# Recognition of a Hahella VOC domain protein by a designed nanobody

The target is a VOC domain-containing protein from Hahella, and the binder is a nanobody (VHH) of 117 residues. Every structure here is a prediction, and every verdict on binding is computed from those structures, not measured.

Target sequence: MNHPTEKTTSSSDPDQKTQPMNVHWEFDHINVTAPAGHPVGHQLVALLGLSPGYRPPFSFPGAWFYQVKDAVLHMVDAEASEPPQLNHIAFRSQARLEDVLALIRDTGLPYQMARVPEAEQIQIFIPLVEGLLIELDIPLFKDISEDIRKDIREDIEPLDSLNSLDQLKEL

Starting design: DVQLVESGGGVVQPGGSLRLSCVASGYTVSTLDTGWYRQAPGKEREKVAHIWSNGSTDYADSAKGRFTISRDESKNTVYLQMNSLRPEDTAAYYCRAKHFPTGRAYWGQGTLVTVSS

The two are predicted to dock like this:
């Protein structure tokens, strides 16, 4: 039996102590961008029976729509000339942030990590090939190390459009 | 106040080369999915090349093998190196960047490329 080791099976793993962590993922939401007031938002809300609700105070405009207690649709306002687009899908876990970061680092994929404003939740944005984007949502535990804490942005967007790029925290 | 400023357009003979630049402000290019588009007179705007925030690239068939898109993070700039230029490459070239975490997109004002003998 060939186990194509899609790297998840480790029948000849040279260092078995580095086996990937098992993290349980649940679907969390889709993110759609569209100009403010675009009909697609009303169409999605009506078709899916969603209700508007609380949205954390992100620095960019948008709205969250709920199925019962879950904000399953996140909308971000786009410029008026932009067509509606599915920006990304998101998954959540109760895993520790350290374990999730280790999995991501083993892939070699780049990521950007930010705190959800006024919440004990971390968003990790991972651009995949050719414009696919995944968001991973993880609880922010109080006992994370200082090295990890330094990498957490307070918001996924810079606080303002600065005249100097050297004022951005990343890079 | 995100801005994209293109430069490097001009007049060149067939077979020549040009390098276009798109300088971004307001975001670092590592958070942008950036593409070059072109529009010839009387034609629809078309994608030419794209570089994703993760560094992977994609090209229109008309550009493959002749054009190279690249990124210099220290200058916050995306380049389009255009080699073996042909008269049908004559167009206005535009930079478009999409900030991947928010999905918000921006356009530059364009730079003109003319390929003629």
């Amino acid at each position: 039996m060939n186990h194509p080791t899609e790297k998840t099976t480790s029948s000849s793993d040279p260092d078995q102590k580095t086996q990937p962590m098992n993290v349980h993922w649940e679907f969390d939401h889709i993110n759609v961008t569209a100009p403010a007031g675009h009909p697609v938002g009303h169409q999605l809300v009506a078709l899916l029976g969603l209700s508007p609700g609380y949205r954390p105070p992100f620095s960019f405009p948008g709205a969250w729509f709920y199925q019962v207690k879950d904000a399953v649709l996140h909308m971000v306002d786009a410029e008026a000339s932009e067509p509606p687009q599915l920006n990304h899908i998101a998954f959540r876990s109760q895993a520790r942030l350290e374990d999730v970061l280790a999995l991501i680092r083993d892939t070699g994929l780049p990521y950007q990590m930010a705190r959800v404003p006024e919440a004990e939740q971390i968003q990790i944005f991972i651009p995949l090939v050719e414009g696919l984007l995944i968001e991973l949502d993880i609880p922010l535990f109080k006992d994370i190390s200082e090295d990890i804490r330094k990498d957490i942005r307070e918001d996924i967007e810079p606080l303002d459009s600065l005249n100097s790029l050297d004022q951005l925290k990343e890079l | 106040d995100v801005q994209l400023v293109e430069s490097g357009g001009g007049v060149v003979q067939p077979g020549g080369s040009l390098r276009l630049s798109c300088v971004a402000s307001g975001y670092t290019v590592s958070t942008l999915d950036t593409g070059w588009y072109r529009q010839a007179p009387g034609k629809e705007r078309e994608k030419v090349a794209h570089i994703w925030s993760n560094g992977s690239t994609d090209y229109a068939d008309s550009a493959k093998g002749r054009f190279t898109i690249s990124r210099d993070e220290s200058k916050n700039t995306v380049y389009l190196q255009m080699n073996s230029l042909r008269p049908e490459d004559t167009a206005a070239y535009y930079c478009r960047a999409k900030h991947f975490p928010t999905g918000r997109a921006y356009w530059g004002q364009g730079t003109l490329v003319t390929v003629s003998s």

Residues are numbered sequentially along each chain, not by an antibody scheme.

The starting design engages mostly through CDR3. Its Phe100, Pro101 and Thr102 lie against a nonpolar surface formed by target Phe60, Phe125, Pro127, Leu133 and Ile156, while its Arg96 and Arg104 pair with target Glu82 and Glu79. In CDR1, Tyr27 rests on target Glu157 and Pro158. In CDR2, Trp52 covers target Glu130 and Gly131, and Asn54 meets target Pro110. Each mutant is made from, and compared with, the best design so far, called the template.

1. Y27L and R104Q alter CDR1 and CDR3. Tyr27 hydrogen-bonds to target Glu157; Arg104 lies against target Val76, bonds to the backbone of Asp77 and pairs with Glu79. The mutant is predicted to bind far less strongly than the template, and no reliable complex emerges. Leucine lacks the hydroxyl and glutamine the charge, so either substitution could weaken the hold on the target's acidic groups.

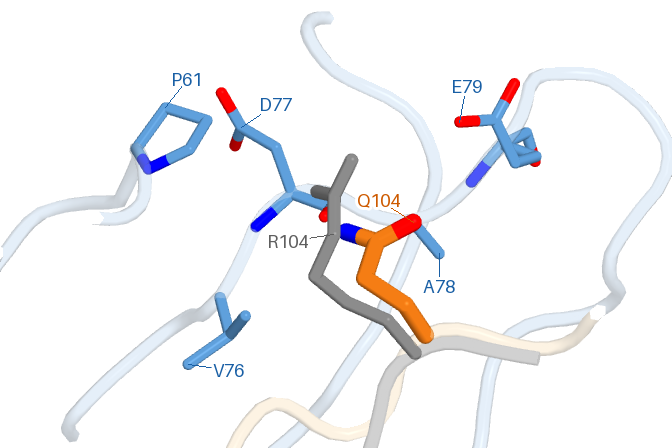
R104Q, overlaid on the template's pose near target Val76, Asp77 and Glu79, with the old side chain gray, the new one orange and target residues blue. Only one of the repeated predictions is pictured each time, with dashes for its possible hydrogen bonds; the discussion ignores those that don't recur across predictions.

2. N54Y and P101I replace residues that contact target Pro110, and target Phe125 and Ile156, respectively. In silico, affinity improves, and the mutant becomes the template. The binder repositions, with Tyr54 lying on target Pro127 and hydrogen-bonding to the backbone of Leu128 and Glu130. Ile101 retains Phe125, and its backbone and that of Thr102 now bond to target Asn87. Binder Lys98 releases target Gln85, and Phe100 leaves Phe125. Tyrosine's reach and the backbone NH freed by removing proline are both plausible causes.

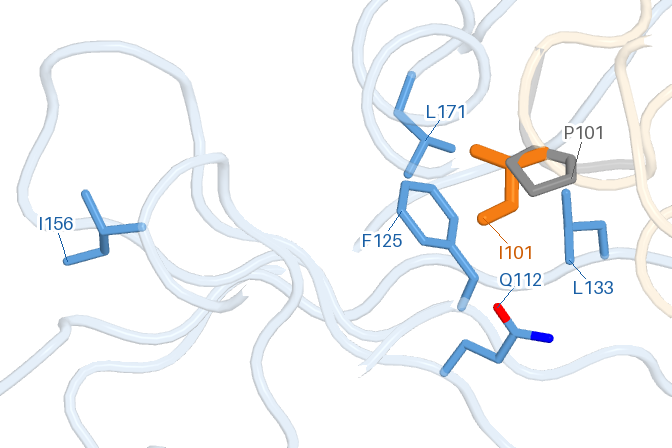
P101I beside target Gln112, Phe125, Leu133 and Ile156.

3. T28E places an acid in CDR1, where threonine only grazes target Ser161. Predicted affinity is about unchanged, and the template stands. The binder settles differently, and Glu28 approaches target Arg153, apparently too loosely for the opposite charges to matter.

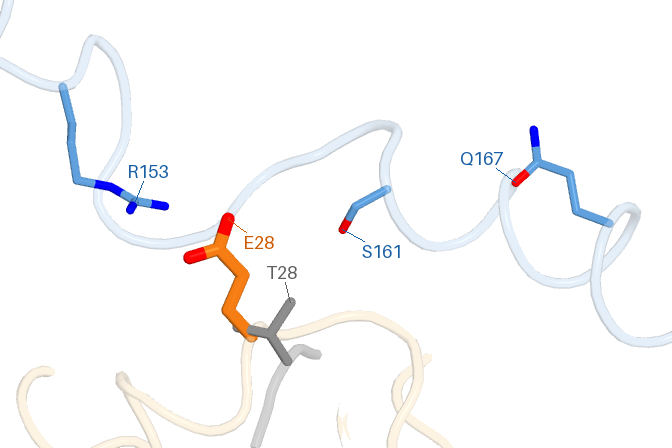
T28E with target Arg153, Ser161 and Gln167.

4. Y54S, I101Y and G103P come together. Tyr54 holds the target's Pro127–Glu130 segment, Ile101 meets target Phe125 and Asn87, and Gly103 brushes target Thr33 and Asn87. Modelled binding is far weaker than the template's, with no dependable placement of the binder. Serine's short reach, tyrosine's bulk and proline's constraint on the loop are all possible reasons.

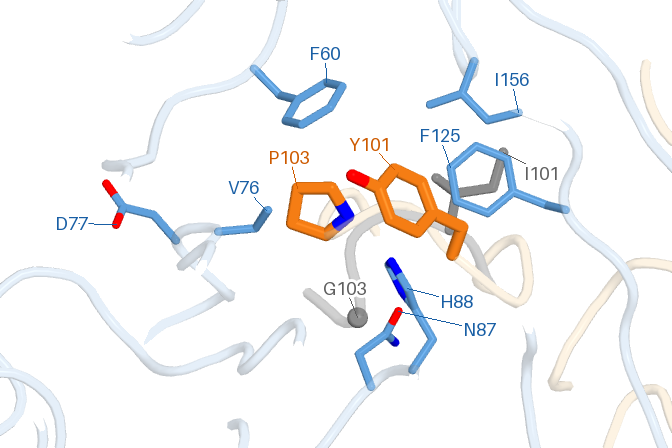
I101Y and G103P among target Phe60, Asn87, Phe125 and Ile156.

5. T31I and R96K change a CDR1 threonine that skims target Gln112 and the arginine paired with target Glu82. Computed affinity declines. Ile31 finds no lasting partner, while Lys96 preserves the salt bridge. The binder moves, restoring its Lys98 bond to target Gln85 but losing the Thr102 backbone bond to Asn87 and the contact of Arg104 with Pro61. This disturbance of CDR3 may be the cost, though neither substitution is isolated.

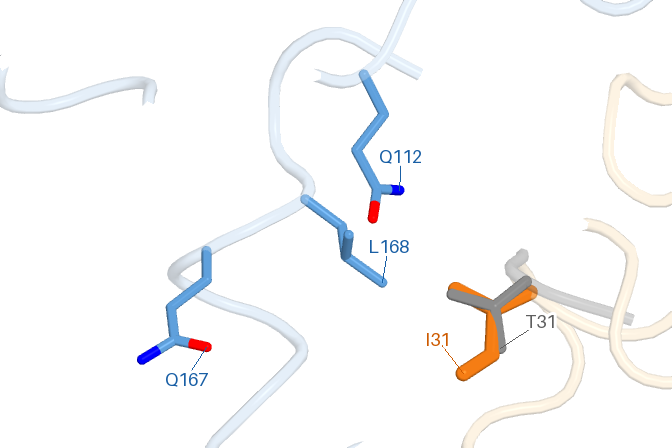
T31I near target Gln112, Gln167 and Leu168.

6. Y106K replaces a CDR3 tyrosine that makes only glancing contact with target Glu79. Predicted affinity rises, and the substitution is carried forward. Lys106 lies along Glu79 and forms a salt bridge with it. A flexible cation evidently suits this acidic loop better than a ring, even though binder Ala105 loses its packing with target Glu82 and binder Asp1 comes near the like-charged Glu79.

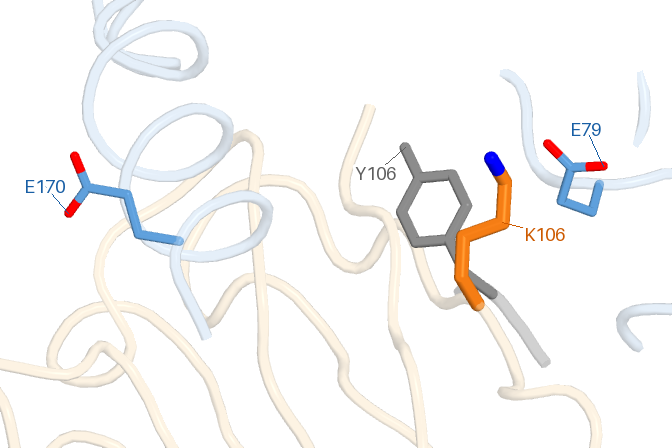
Y106K with target Glu79 and Glu170.

7. T28E is applied to the new template, in which Thr28 has no persistent partner. The mutant is expected to bind about as strongly as the template, which is retained. Glu28 merely brushes target Leu159, consistent with a peripheral position that tolerates the charge.

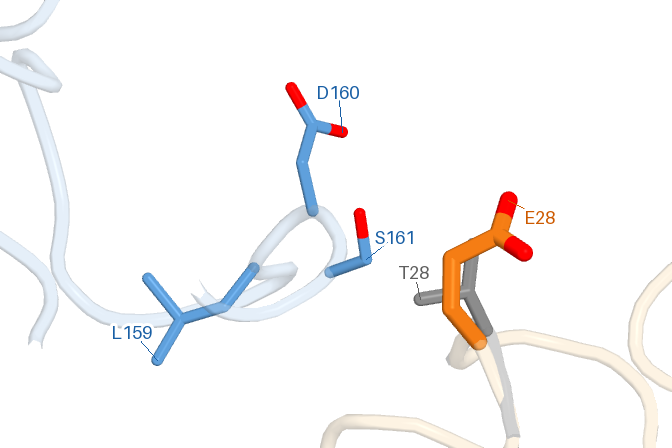
T28E alongside target Leu159, Asp160 and Ser161.

8. W52K, Y54L and G103L replace Trp52, which covers target Glu130 and Gly131; Tyr54, which holds the adjoining backbone; and Gly103, near target Thr33 and Asn87. In silico, affinity falls steeply, and the binder has no well-defined position. Removing the CDR2 rings probably sacrifices a broad contact surface, although leucine at 103 could also disrupt CDR3.

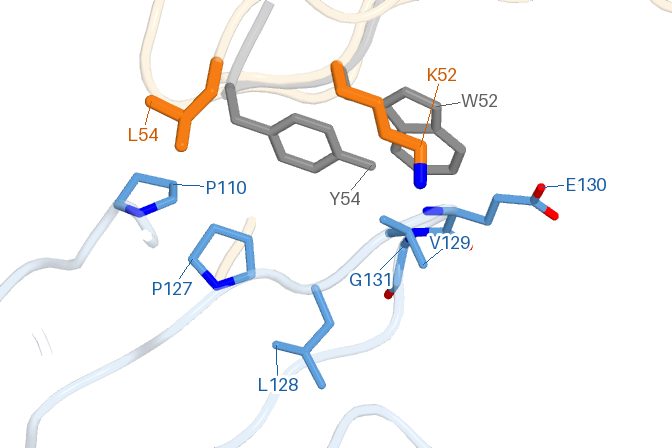
W52K and Y54L, overlaid on the template's pose beside target Pro127, Leu128, Glu130 and Gly131.

9. T31L alone replaces the threonine that lightly touches target Gln112. Predicted affinity is much worse, and no convincing complex forms. So faint a contact does not explain the loss. Since isoleucine here also appears in a mutant predicted to be weaker, Thr31 may help shape CDR1, or the position may accommodate larger nonpolar groups poorly.

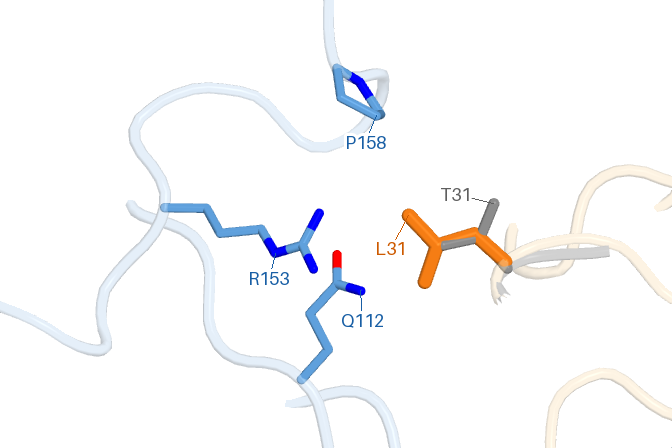
T31L, overlaid on the template's pose near target Gln112, Arg153 and Pro158.

10. G26H and F100Q change a glycine at the fringe of target Pro158 and Ser161, and the ring seated on target Pro127 and Leu133. The mutant is predicted to bind less strongly than the template. His26 only skims target Leu162, Gln100 makes faint contact with Gln112 and Leu133, and binder Tyr27 comes off Pro158. A polar amide is probably a poor match for the nonpolar patch, but the CDR1 disturbance may contribute.

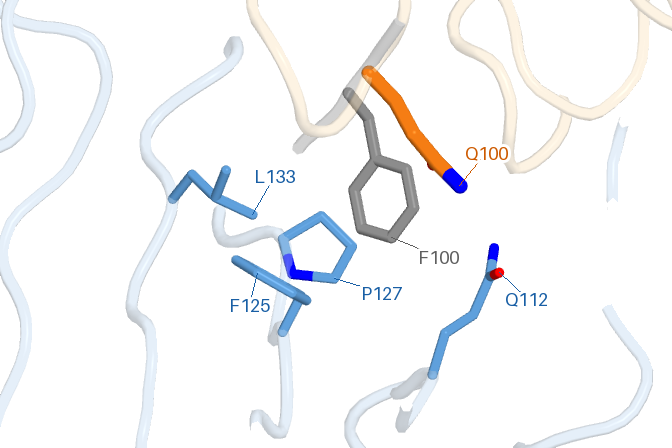
F100Q facing target Gln112, Phe125, Pro127 and Leu133.

11. F100Y, T102D and G103L rework CDR3. Phe100 lies on target Pro127 and Leu133, Thr102 against target Phe60 and Ile156, and Gly103 near target Asn87. Computed affinity drops sharply, leaving the binding mode uncertain. A carboxylate among nonpolar side chains is a likely liability, though the added hydroxyl or the loss of glycine could also be responsible.

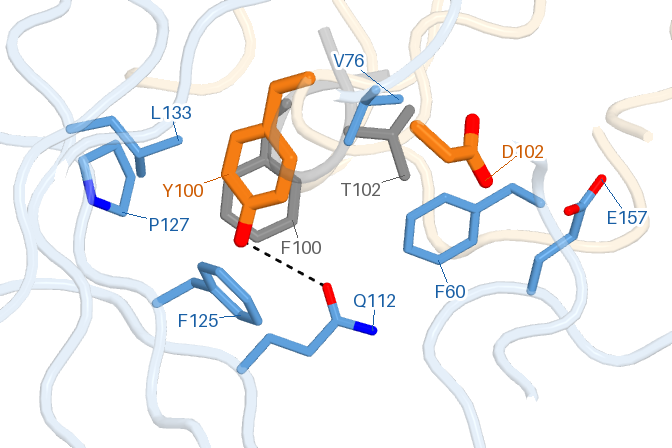
F100Y and T102D with target Phe60, Phe125, Pro127 and Leu133.

12. H99P replaces a CDR3 histidine in marginal contact with target Ile156 and Pro158. Predicted affinity is far lower, and the binder cannot be placed reliably. Proline restricts the backbone and removes its NH, so the likely cause is distortion of the loop that presents binder residues 100 to 102.

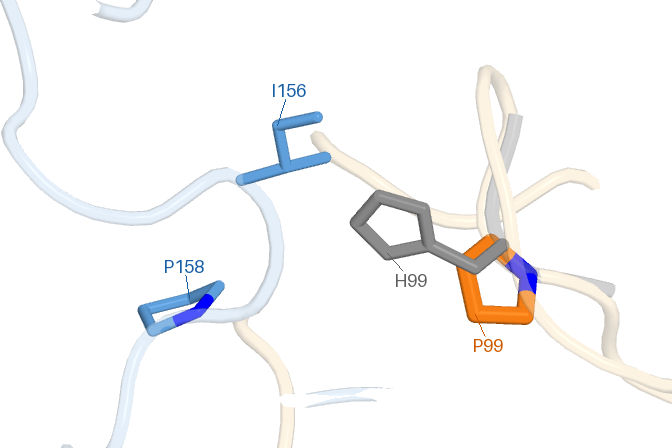
H99P, overlaid on the template's pose next to target Ile156 and Pro158.

13. G26S, Y54F and F100I alter the glycine near target Pro158, the tyrosine bonded to the target backbone at Leu128 and Glu130, and the ring on target Pro127 and Leu133. Modelled binding is weaker than the template's. Ser26 has no stable partner. Phe54 lies along target residues 127 to 130 without the hydrogen bonds, and Ile100 keeps Pro127 but exchanges Leu133 for Leu162. Binder Lys98 regains target Gln85. The missing hydroxyl and the poorer coverage of Leu133 are both credible costs.

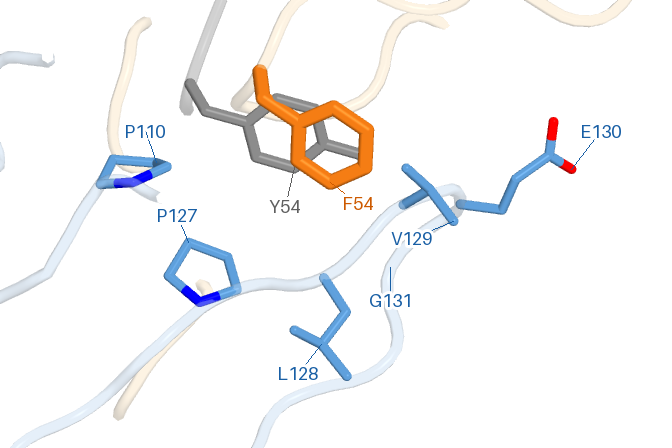
Y54F beside target Pro127, Leu128, Val129 and Glu130.

14. T102L enlarges the residue that meets target Phe60 and Ile156. In silico, affinity declines severely. Leu102 touches the same partners, so the contacts offer no explanation. Threonine's small size, branching or hydroxyl may be needed to keep the loop in shape.

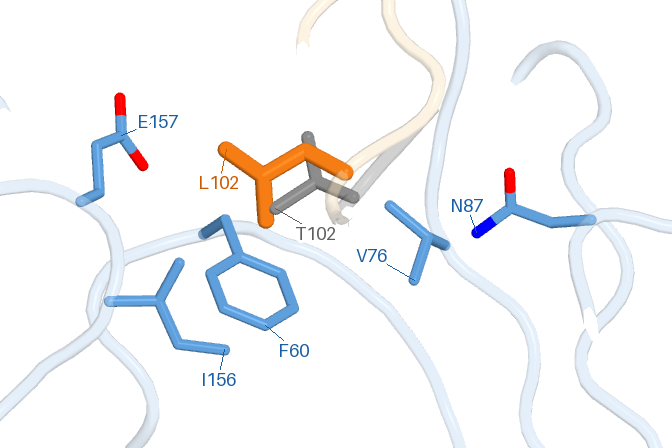
T102L with target Phe60, Val76, Asn87 and Ile156.

15. G26S, T28E and S56D change peripheral positions: Gly26 grazes target Pro158 and Ser161, while Thr28 and the CDR2 residue Ser56 have no consistent partners. Predicted affinity improves, and all three substitutions enter the template. Glu28 now forms a salt bridge with target Arg153, Ser26 brushes target Pro158, Leu162 and Asn163, and Asp56 remains unengaged. The salt bridge is an attractive explanation, but T28E alone neither forms it nor improves the prediction, so the gain belongs to the combination.

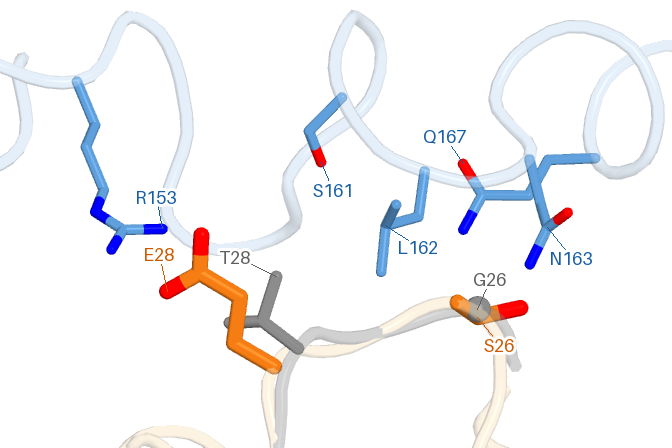
G26S and T28E near target Arg153, Ser161, Leu162 and Asn163.

16. F100V, I101P and A105V all fall in CDR3. Phe100 contacts target Gln112, Pro127 and Leu133; Ile101 meets Phe125 and Ile156 and bonds to Asn87; Ala105 skirts Glu79 and Glu82. The mutant is expected to bind far less strongly than the template, and no trustworthy arrangement is found. Valine at 100 offers less surface, and proline at 101 cannot donate a backbone hydrogen bond. The starting design docks with Pro101, however, so proline alone may not account for the result.

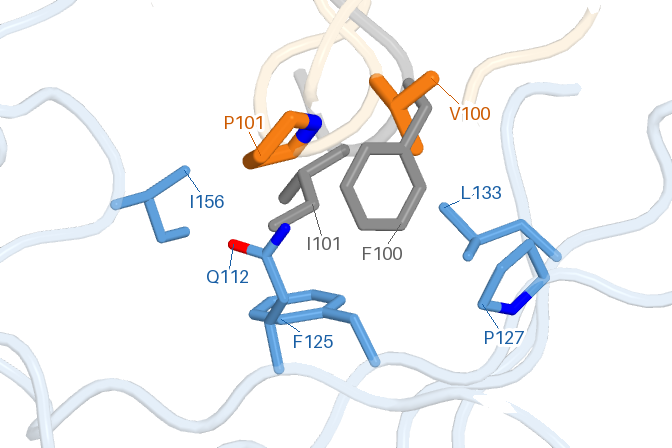
F100V and I101P, overlaid on the template's pose among target Gln112, Phe125, Pro127, Leu133 and Ile156.

17. Y54V and I101W shrink the residue holding target Pro127, Leu128 and Glu130, and enlarge the one against target Phe125 and Ile156. Computed affinity declines. Val54 keeps only Pro127. Trp101 retains its predecessor's partners, adds target Phe60 and Ala114, and hydrogen-bonds to Gln112. As the binder moves, its Ser26 forms a backbone bond with target Leu159, and its Tyr27 and His99 reach Ile156. These gains may fail to offset the lost Tyr54 bonds, or the indole may itself force a poorer fit.

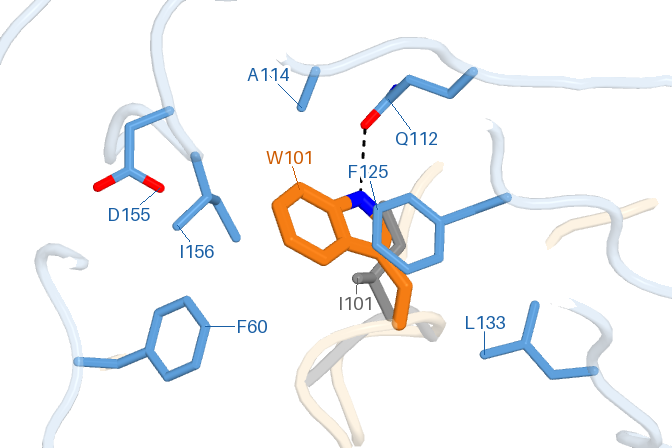
I101W among target Phe60, Gln112, Ala114, Phe125 and Ile156.

The best design is mutant 15, which carries G26S, T28E, N54Y, S56D, P101I and Y106K. It is predicted to bind far better than the starting design, although confidence in its interface is only moderate.

Final design: DVQLVESGGGVVQPGGSLRLSCVASSYEVSTLDTGWYRQAPGKEREKVAHIWSYGDTDYADSAKGRFTISRDESKNTVYLQMNSLRPEDTAAYYCRAKHFITGRAKWGQGTLVTVSS

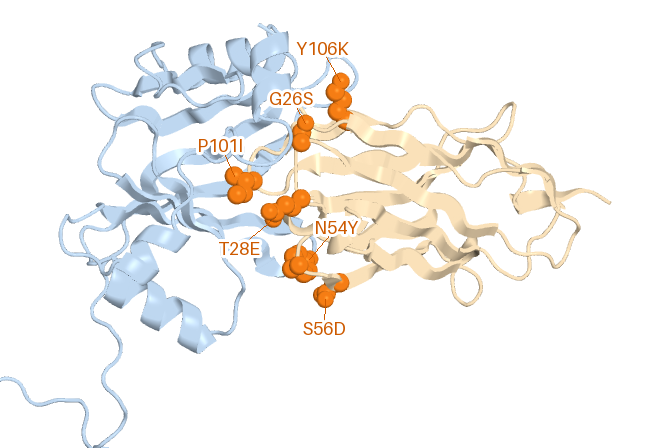
The final complex, with the target pale blue, the binder pale orange and the side chains that differ from the start as orange spheres.

The predictions favor a binder whose CDR3 fits the target's nonpolar center closely: phenylalanine at 100 over Pro127 and Leu133, isoleucine at 101 against Phe125 and Ile156 with its backbone bonded to Asn87, and a compact threonine at 102 beside Phe60. In CDR2 they favor Trp52 over target Glu130 and Gly131, and tyrosine at 54, which combines a ring with a hydrogen-bonding hydroxyl. Every replacement of Tyr54 or Phe100 accompanies weaker predicted binding, though always alongside other substitutions.

Around this center, the predictions favor complementary polar groups. Binder Lys106 pairs with target Glu79, the one gain traced to a single substitution. Binder Arg96 and Trp107 engage Glu82, Arg104 bonds to the Asp77 backbone, and Tyr27 bonds to Glu157. Binder Glu28 reaches target Arg153 as a salt bridge only in company with Ser26 and Asp56.

The clearest substitutions to avoid are leucine at 31 or 102 and proline at 99, each of which sharply lowers predicted affinity by itself. Replacing Gly103 is also suspect, on the evidence of combined mutants only. A light contact with this target does not mean that a position is free to change.